# Shaping a minibinder against SarZ

This site on SarZ, a bacterial helix-turn-helix transcriptional regulator, poses a problem of mixed chemistry. Its helices expose a hydrophobic surface next to a patch of histidines, glutamates and basic residues. Covering nonpolar side chains is generally favorable, but burying polar ones costs them their contact with water, a loss that well-placed partners must repay.

Target sequence: MSTAKKVINELLVEVFNHILSIEGSKLKERGVKISMNEMHVLEAIQKTDYPAMSNIARRLRVTVGTLTTSVNRLVEKGYATRKREEEDKRKVIISLTNKAREALKIHEEFHEEMLDALFEDMNLAEDEVLLQSLENLSEYFKNKY

Starting binder, 63 residues in four helices: SRLAELVRRLLVAFISDDPEAYYEVLGEIFGEETVERVLREVDNVSFRIQGLEAYILLIERAQ

In silico complex, binder last:
């Protein structure tokens, strides 16, 4: 692996860890009562066109068994509901409640802020664009968190 | 360069919480079969935790 690739890989791991840390803090700061894992499951349900358990699990790249534990908790907390499909009652469709949609809005606003910071001023050359993008995120984290 | 474009796509997918796009990029970098093998070791409903763990394993095994 080239030295440049090694440096880029180390920076990416560091950036990914920062995103994880700050996302958790942002949810806590805003009083969201579900875990980061539960939030990401809600987002997967929202983004799956036909949100049967198997399709949601496929989107998340997890087993249905692993997904079931999180969905059970979300249903008990009032974030999601289960419905059996009328055409095939063996298929269980997951739906979001209004409570879930409110929580997802907070999460989406954070994503928009990070994307804006990443792509601030993209007039630079290709390698400069990458470096500028990483630097923009670093400054965002310093100034915001 | 192709590397810079792949890194940009990876960052966007990670920030956007988009597993399909994220693992597509990793497949282009490390090979689809290698990514699928690593994903069987990382079974976490949090995409960001799963994605980071998978990326770390892929980097370590590419050495």
């Amino acid at each position: 692996m080239s030295t440049a690739k090694k440096v880029i890989n180390e920076l990416l791991v560091e950036v990914f860890n920062h995103i994880l840390s700050i996302e958790g803090s942002k949810l806590k700061e805003r009083g969201v009562k579900i875990s980061m894992n539960e939030m990401h499951v809600l987002e997967a349900i929202q983004k799956t066109d036909y949100p049967a358990m198997s399709n949601i699990a496929r989107r998340l790249r997890v087993t249905v068994g692993t997904l079931t534990t999180s969905v059970n908790r979300l249903v008990e907390k009032g974030y999601a509901t289960r419905k059996r499909e009328e055409e095939d009652k063996r298929k269980v469709i997951i739906s979001l409640t209004n409570k879930a949609r409110e929580a997802l809005k907070i999460h989406e606003e954070f994503h928009e802020e990070m994307l804006d910071a990443l792509f601030e001023d993209m007039n630079l050359a290709e390698d400069e664009v990458l470096l500028q993008s990483l630097e923009n995120l670093s400054e965002y984290f310093k100034n915001k968190y | 360069s192709r590397l810079a474009e792949l890194v940009r796509r990876l960052l966007v997918a990670f920030i956007s919480d988009d597993p399909e796009a994220y693992y597509e990029v990793l497949g282009e970098i490390f090979g689809e079969e290698t990514v699928e093998r690593v994903l069987r070791e990382v079974d976490n409903v949090s995409f960001r935790i799963q994605g980071l763990e998978a990326y770390i394993l892929l980097i370590e095994r590419a050495q």

All structures and changes in binding described here come from computation, not from measurement. Each variant introduces the binder substitutions in its heading and is compared with the running best, initially the starting design.

## Arginine 8 to lysine, leucine 10 to phenylalanine, isoleucine 15 to phenylalanine, phenylalanine 47 to histidine

Predicted affinity is much lower, and no reliable binding pose emerges, so the new contacts are unknown. Originally, binder Leu10 lies against target Phe16, and binder Ile15 fits among target Ile19, Met114 and Leu115. Two aromatic rings may crowd these spaces.

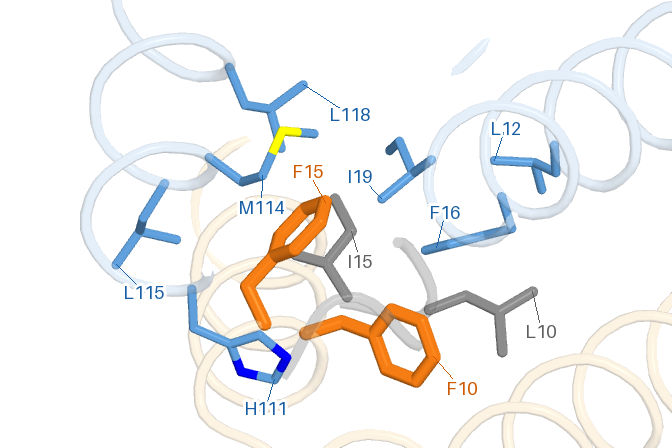
Isoleucine 15 and leucine 10 to phenylalanine near target Phe16 and Ile19, with old side chains gray, new ones orange and target residues blue. Throughout, dashed lines are the polar contacts of just the one model drawn; the description keeps to bonds found in a majority of the models.

## Isoleucine 15 to phenylalanine, aspartate 17 to glutamate

The modelled interface deteriorates, and the binder's placement is uncertain. Binder Asp17 starts close to the like charge of target Glu43. Glutamate would preserve that repulsion, while phenylalanine may again be too bulky.

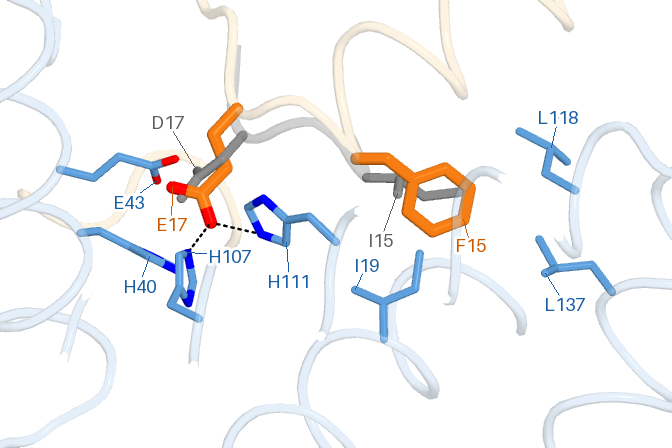
Aspartate 17 to glutamate and isoleucine 15 to phenylalanine, near target Ile19 and Glu43.

## Phenylalanine 14 to valine, aspartate 43 to threonine, arginine 48 to lysine, isoleucine 59 to glutamine

This set is expected to hurt. Binder Phe14 covers target Phe16 and Ile19, and binder Arg48 forms a salt bridge with target Glu23. Valine offers less covering surface, but with four changes and no dependable pose, the cause stays open.

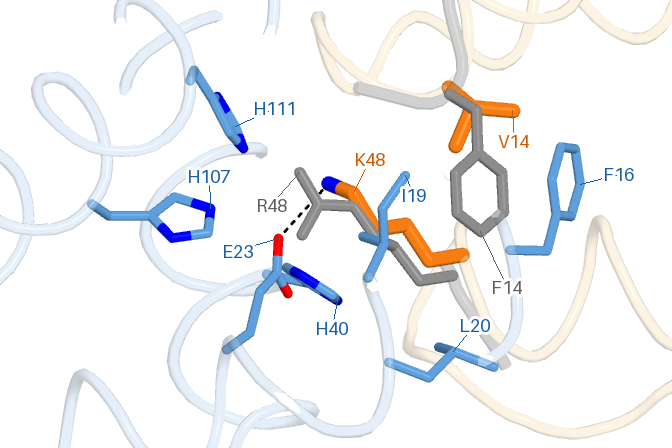
Arginine 48 to lysine and phenylalanine 14 to valine, near target Phe16 and Glu23.

## Aspartate 18 to serine, glutamine 50 to alanine, leucine 52 to tyrosine, isoleucine 59 to valine

The combination is computed to be strongly unfavorable and leaves the geometry unresolved. Leu52, on binder helix 4, nests among target Val13, Phe16, Asn17 and Leu20, where a tyrosine ring plausibly lacks room.

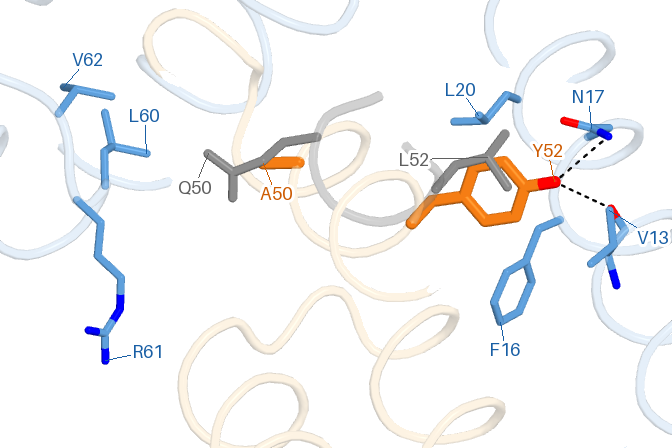
Leucine 52 to tyrosine and glutamine 50 to alanine, near target Phe16 and Arg61.

## Serine 1 to glutamine, alanine 4 to phenylalanine, tyrosine 23 to lysine, leucine 52 to isoleucine

Predicted affinity is lower, with no trustworthy pose. Isoleucine branches nearer the backbone than leucine and may fit target Val13 and Phe16 less well. Binder contacts from Ser1 and Ala4 to target Glu126 could also be disturbed.

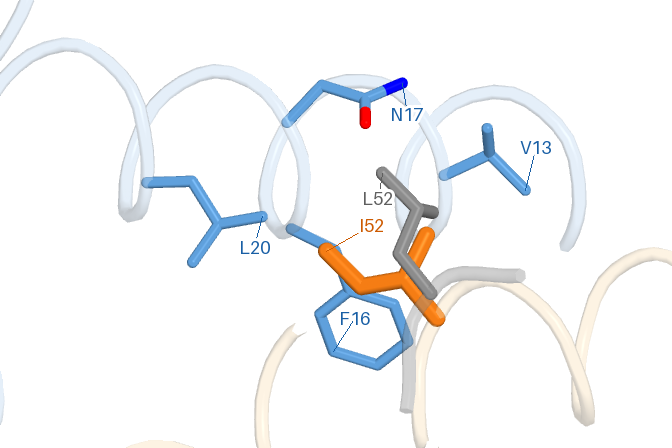
Leucine 52 to isoleucine, among target Val13, Phe16 and Leu20.

## Leucine 10 to phenylalanine, serine 16 to threonine, aspartate 17 to glycine, tyrosine 22 to lysine

The modelled interface deteriorates sharply, and the binder cannot be placed with confidence. Binder Leu10 and Tyr22 both touch target Phe16, so the variant may bring excess bulk and a charge to that nonpolar ring.

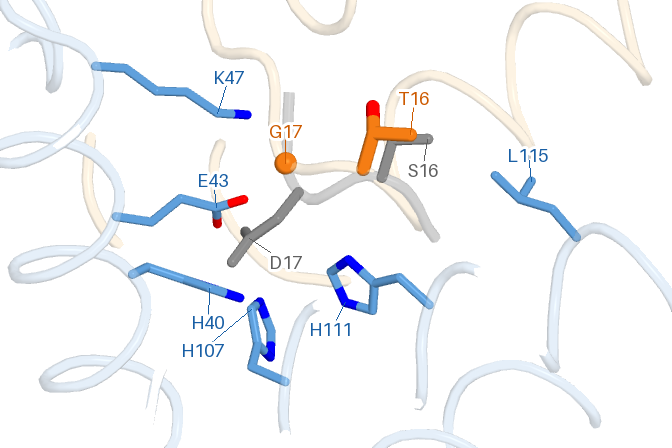
Aspartate 17 to glycine and serine 16 to threonine, near target Glu43 and Lys47.

## Tyrosine 23 to leucine, leucine 39 to proline

This pair is expected to hurt greatly. Both original residues only graze target Arg61, and the new pose is uncertain, so contacts explain little. Proline lacks a backbone amide hydrogen and may disrupt binder helix 3.

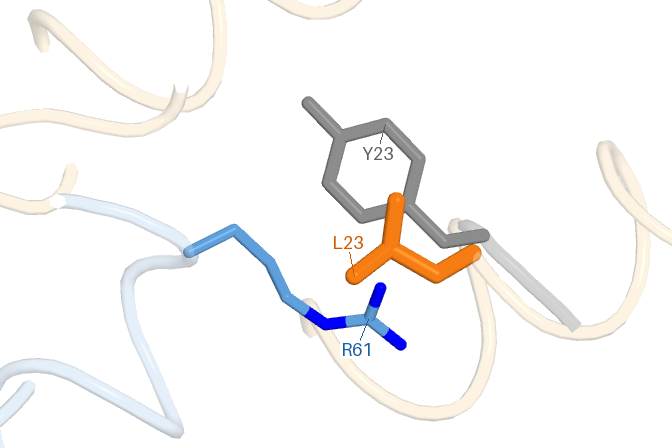
Tyrosine 23 to leucine near target Arg61, overlaid on the earlier design's pose.

## Valine 7 to arginine, phenylalanine 47 to leucine, arginine 48 to glutamine, leucine 52 to glutamine

Predicted affinity is far lower, without a settled pose. Binder Val7 meets target Ile8, Leu12 and Leu130, and binder Leu52 also has largely nonpolar neighbors. Polar replacements are probably costly to bury, and position 48 loses its charge.

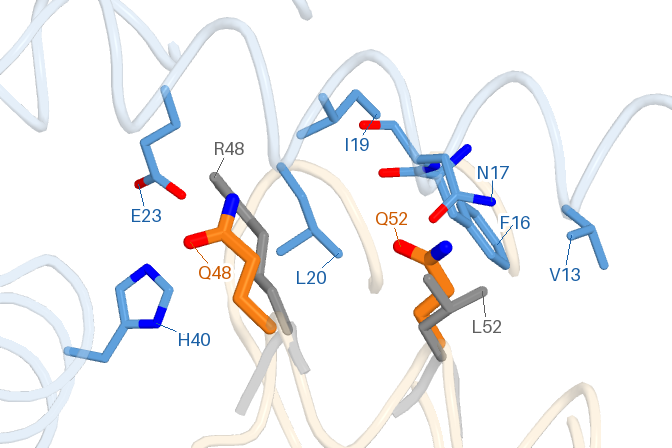
Arginine 48 and leucine 52 to glutamine near target Phe16 and Glu23, overlaid on the earlier pose.

## Serine 1 to lysine, tyrosine 22 to leucine, serine 46 to threonine, arginine 48 to tyrosine

These substitutions are computed to be very unfavorable. No convincing complex is available to inspect, but tyrosine cannot reproduce the salt bridge from binder Arg48 to target Glu23, which may contribute.

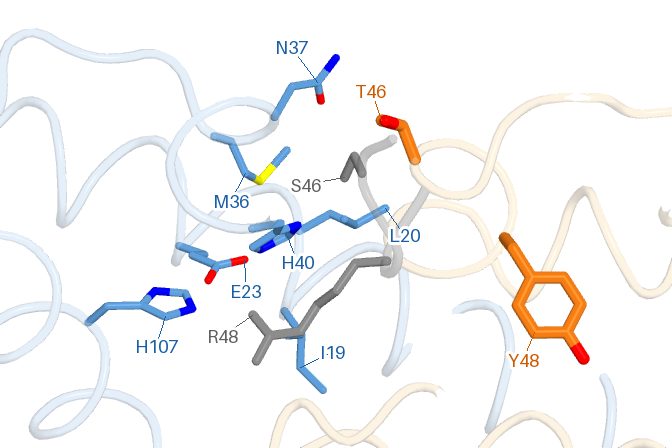
Arginine 48 to tyrosine and serine 46 to threonine near target Glu23 and His40, overlaid on the earlier pose.

## Leucine 10 to tyrosine, phenylalanine 14 to leucine, arginine 48 to valine, tyrosine 55 to arginine

The modelled interface deteriorates severely, leaving its arrangement in doubt. Binder Leu10, Phe14 and Tyr55 surround target Phe16, and that tyrosine also hydrogen-bonds to target Asn9. The variant probably disturbs this cluster while forfeiting the salt bridge.

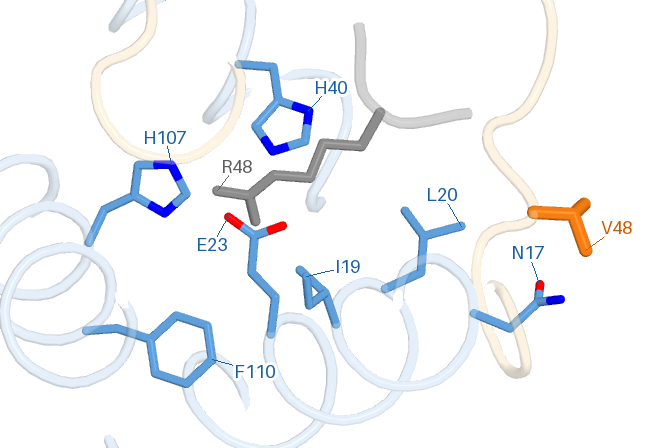
Arginine 48 to valine near target Leu20 and Glu23, overlaid on the earlier pose.

## Alanine 4 to methionine, leucine 11 to proline, proline 19 to arginine, phenylalanine 47 to methionine

Much lower affinity is predicted, and the pose is unreliable. Binder Leu11 reaches target Leu12 and Leu118 from helix 1. Proline could bend that helix and displace a whole row of hydrophobic contacts.

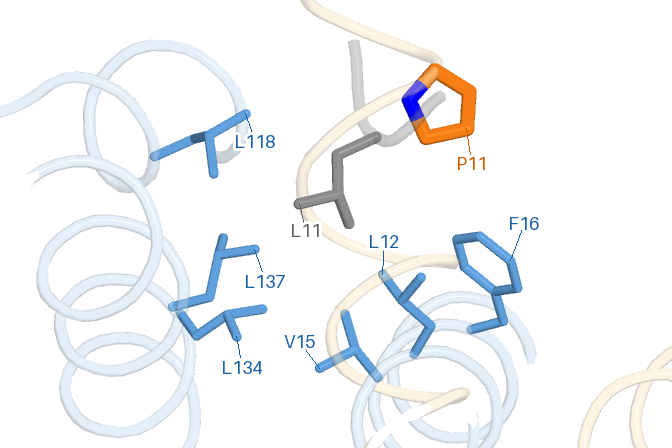
Leucine 11 to proline near target Leu12 and Leu118, overlaid on the earlier pose.

## Serine 1 to asparagine, arginine 8 to aspartate, phenylalanine 14 to glutamine, aspartate 43 to glutamate

Together these are expected to hurt badly, and they yield no clear placement. Binder Arg8 rests on target Phe119, and binder Phe14 on target Phe16 and Ile19. Aspartate and glutamine presumably cover such surfaces poorly.

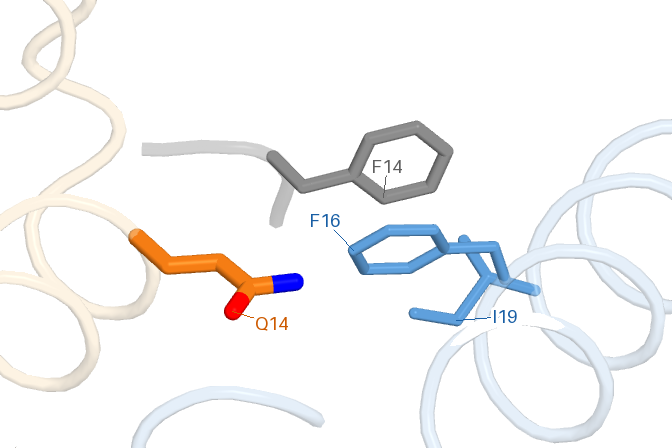
Phenylalanine 14 to glutamine near target Phe16 and Ile19, overlaid on the earlier pose.

## Leucine 11 to isoleucine, aspartate 17 to arginine, leucine 39 to tyrosine, tyrosine 55 to isoleucine

The variant is computed to be unfavorable, with uncertain geometry. Arginine might complement target Glu43, but any benefit could be masked by removing binder Tyr55, with its broad packing surface and hydrogen bond to target Asn9.

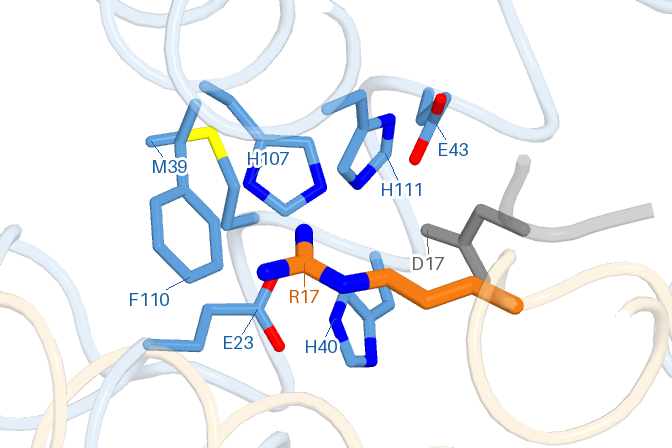
Aspartate 17 to arginine near target Glu23 and Glu43, overlaid on the earlier pose.

## Serine 46 to aspartate, arginine 48 to lysine

The modelled interface improves greatly, and both substitutions are carried forward as the running best. Binder Ser46 only brushes target Asn37 and His40, whereas aspartate packs against both and hydrogen-bonds to the histidine. Binder Lys48 retains the salt bridge to target Glu23 but lacks arginine's hydrogen bond to target His111, which now bonds to binder Asp17.

A carboxylate is a good hydrogen-bond acceptor, so aspartate plausibly anchors this loop. Neither substitution is tested alone, however, and the same lysine appears in an earlier unfavorable set, so the credit belongs to the pair.

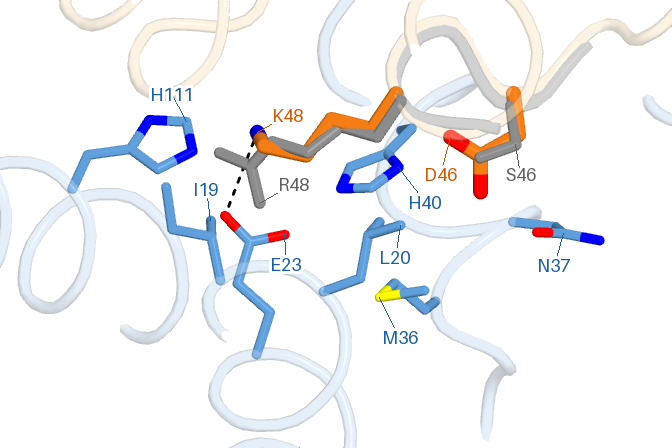
Arginine 48 to lysine and serine 46 to aspartate, near target Glu23, Asn37 and His40.

## Alanine 4 to arginine, leucine 11 to isoleucine, aspartate 17 to phenylalanine, aspartate 46 to glycine

Predicted affinity is lower than for the new running best. Binder Phe17 gains packing with target Ala44 and Leu60 but loses hydrogen bonds to target His107 and His111. Binder Gly46 hardly reaches target His40. The added nonpolar contact apparently fails to repay these polar losses.

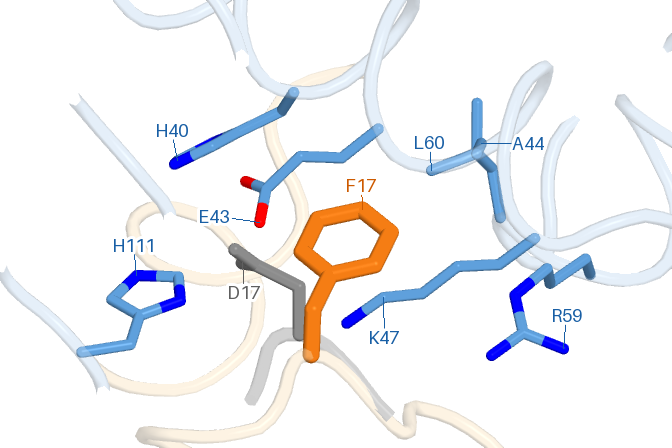
Aspartate 17 to phenylalanine, near target His40, Glu43 and Leu60.

## Serine 1 to glutamate, leucine 10 to glycine

This pair is computed to be highly unfavorable. Binder Ser1 hydrogen-bonds to target Asp127 and the backbone of target Ala125; glutamate loses both bonds and puts a like charge beside the aspartate. Glycine gives up contact with target Phe16 and may loosen binder helix 1. Either change could dominate.

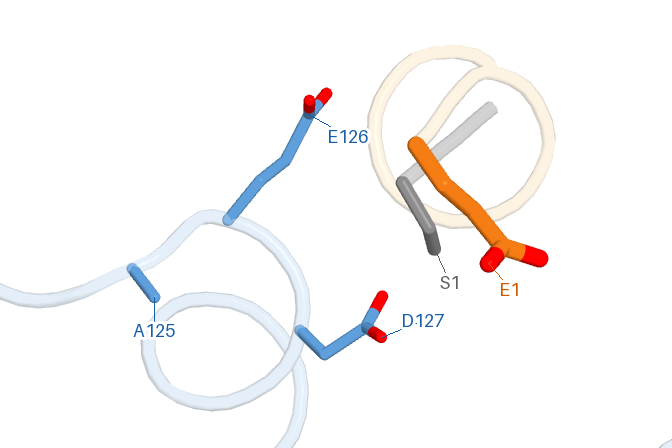
Serine 1 to glutamate, beside target Ala125, Glu126 and Asp127.

## Serine 1 to histidine, phenylalanine 14 to tryptophan, aspartate 46 to alanine, glutamine 63 to tryptophan

The modelled interface deteriorates steeply. Binder Trp14 extends to target Leu20, but binder Leu10 and Tyr22 lose contact with target Phe16, suggesting that the larger ring displaces its neighbors. Alanine also removes the hydrogen bond from binder position 46 to target His40.

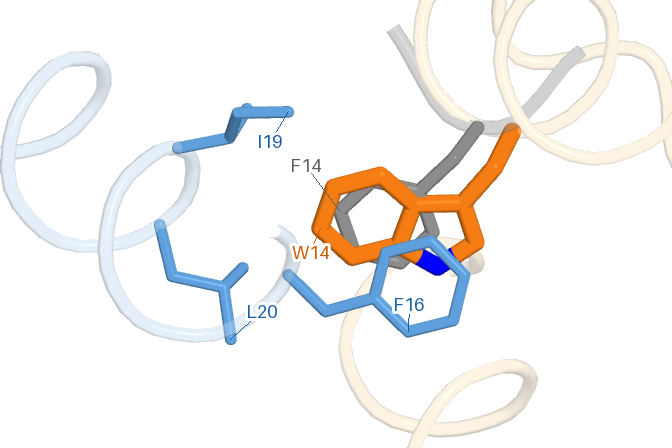
Phenylalanine 14 to tryptophan, against target Phe16, Ile19 and Leu20.

## Aspartate 17 to serine, threonine 34 to asparagine, phenylalanine 47 to proline, glutamine 50 to lysine

Predicted affinity is higher, and all four substitutions join the running best. Binder Ser17 hydrogen-bonds to target Glu43, giving up aspartate's bonds to the histidines but probably relieving repulsion from target Glu23 and Glu43. Binder Lys48 now bonds to target His111.

Binder Pro47 sits against target His40 and Leu60; it begins helix 4, where proline is generally easier to accommodate than mid-helix. Binder Lys50 lies along target Arg61 and hydrogen-bonds to its backbone, while binder Asn34 makes no lasting contact. Their individual contributions cannot be separated.

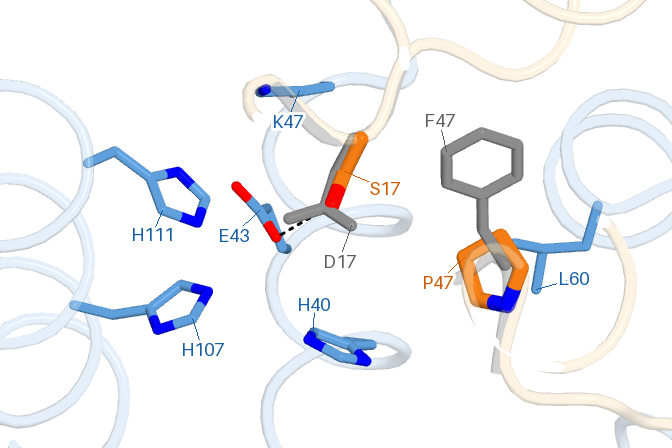
Aspartate 17 to serine and phenylalanine 47 to proline, near target His40, Glu43 and Leu60.

## What the target asks of a binder

The best design overall has far higher predicted affinity than the start and a confidently modelled interface. It carries Ser17, Asn34, Asp46, Pro47, Lys48 and Lys50.

Final sequence: SRLAELVRRLLVAFISSDPEAYYEVLGEIFGEENVERVLREVDNVDPKIKGLEAYILLIERAQ

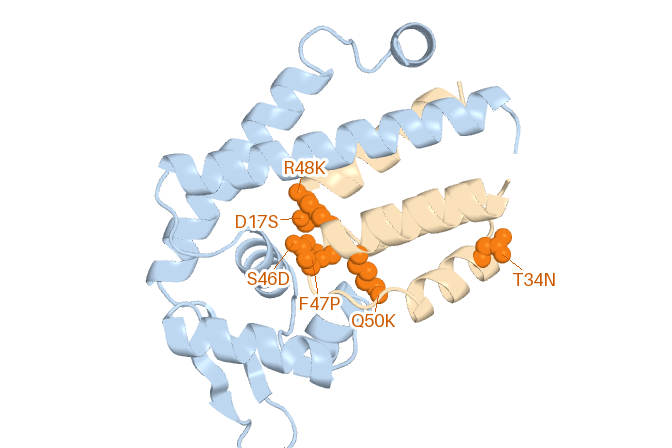
The final complex, with the target pale blue, the binder pale orange and side chains that differ from the start as orange spheres.

The predictions favor preserving a closely fitted hydrophobic face. Binder Leu10, Leu11, Phe14, Tyr22, Leu52 and Tyr55 enclose target Phe16 with leucines and single aromatic rings. The binder's aliphatic Val7, Val12 and Ile15 extend that face over target Leu12, Phe119 and Leu115, respectively.

At the polar patch, they favor a combination of binder side chains: a short acid at 46 for target His40, lysine at 48 for target Glu23, and a small neutral hydroxyl at 17 for target Glu43. Proline at 47 and lysine at 50 add contact around target Leu60 and Arg61.

The predictions disfavor sets that enlarge, shrink or add polarity to the hydrophobic face, put proline or glycine inside helices, add an acid beside target Asp127, or remove the charges at binder positions 46 and 48. Because every variant changes several residues, these preferences remain inferences from combinations.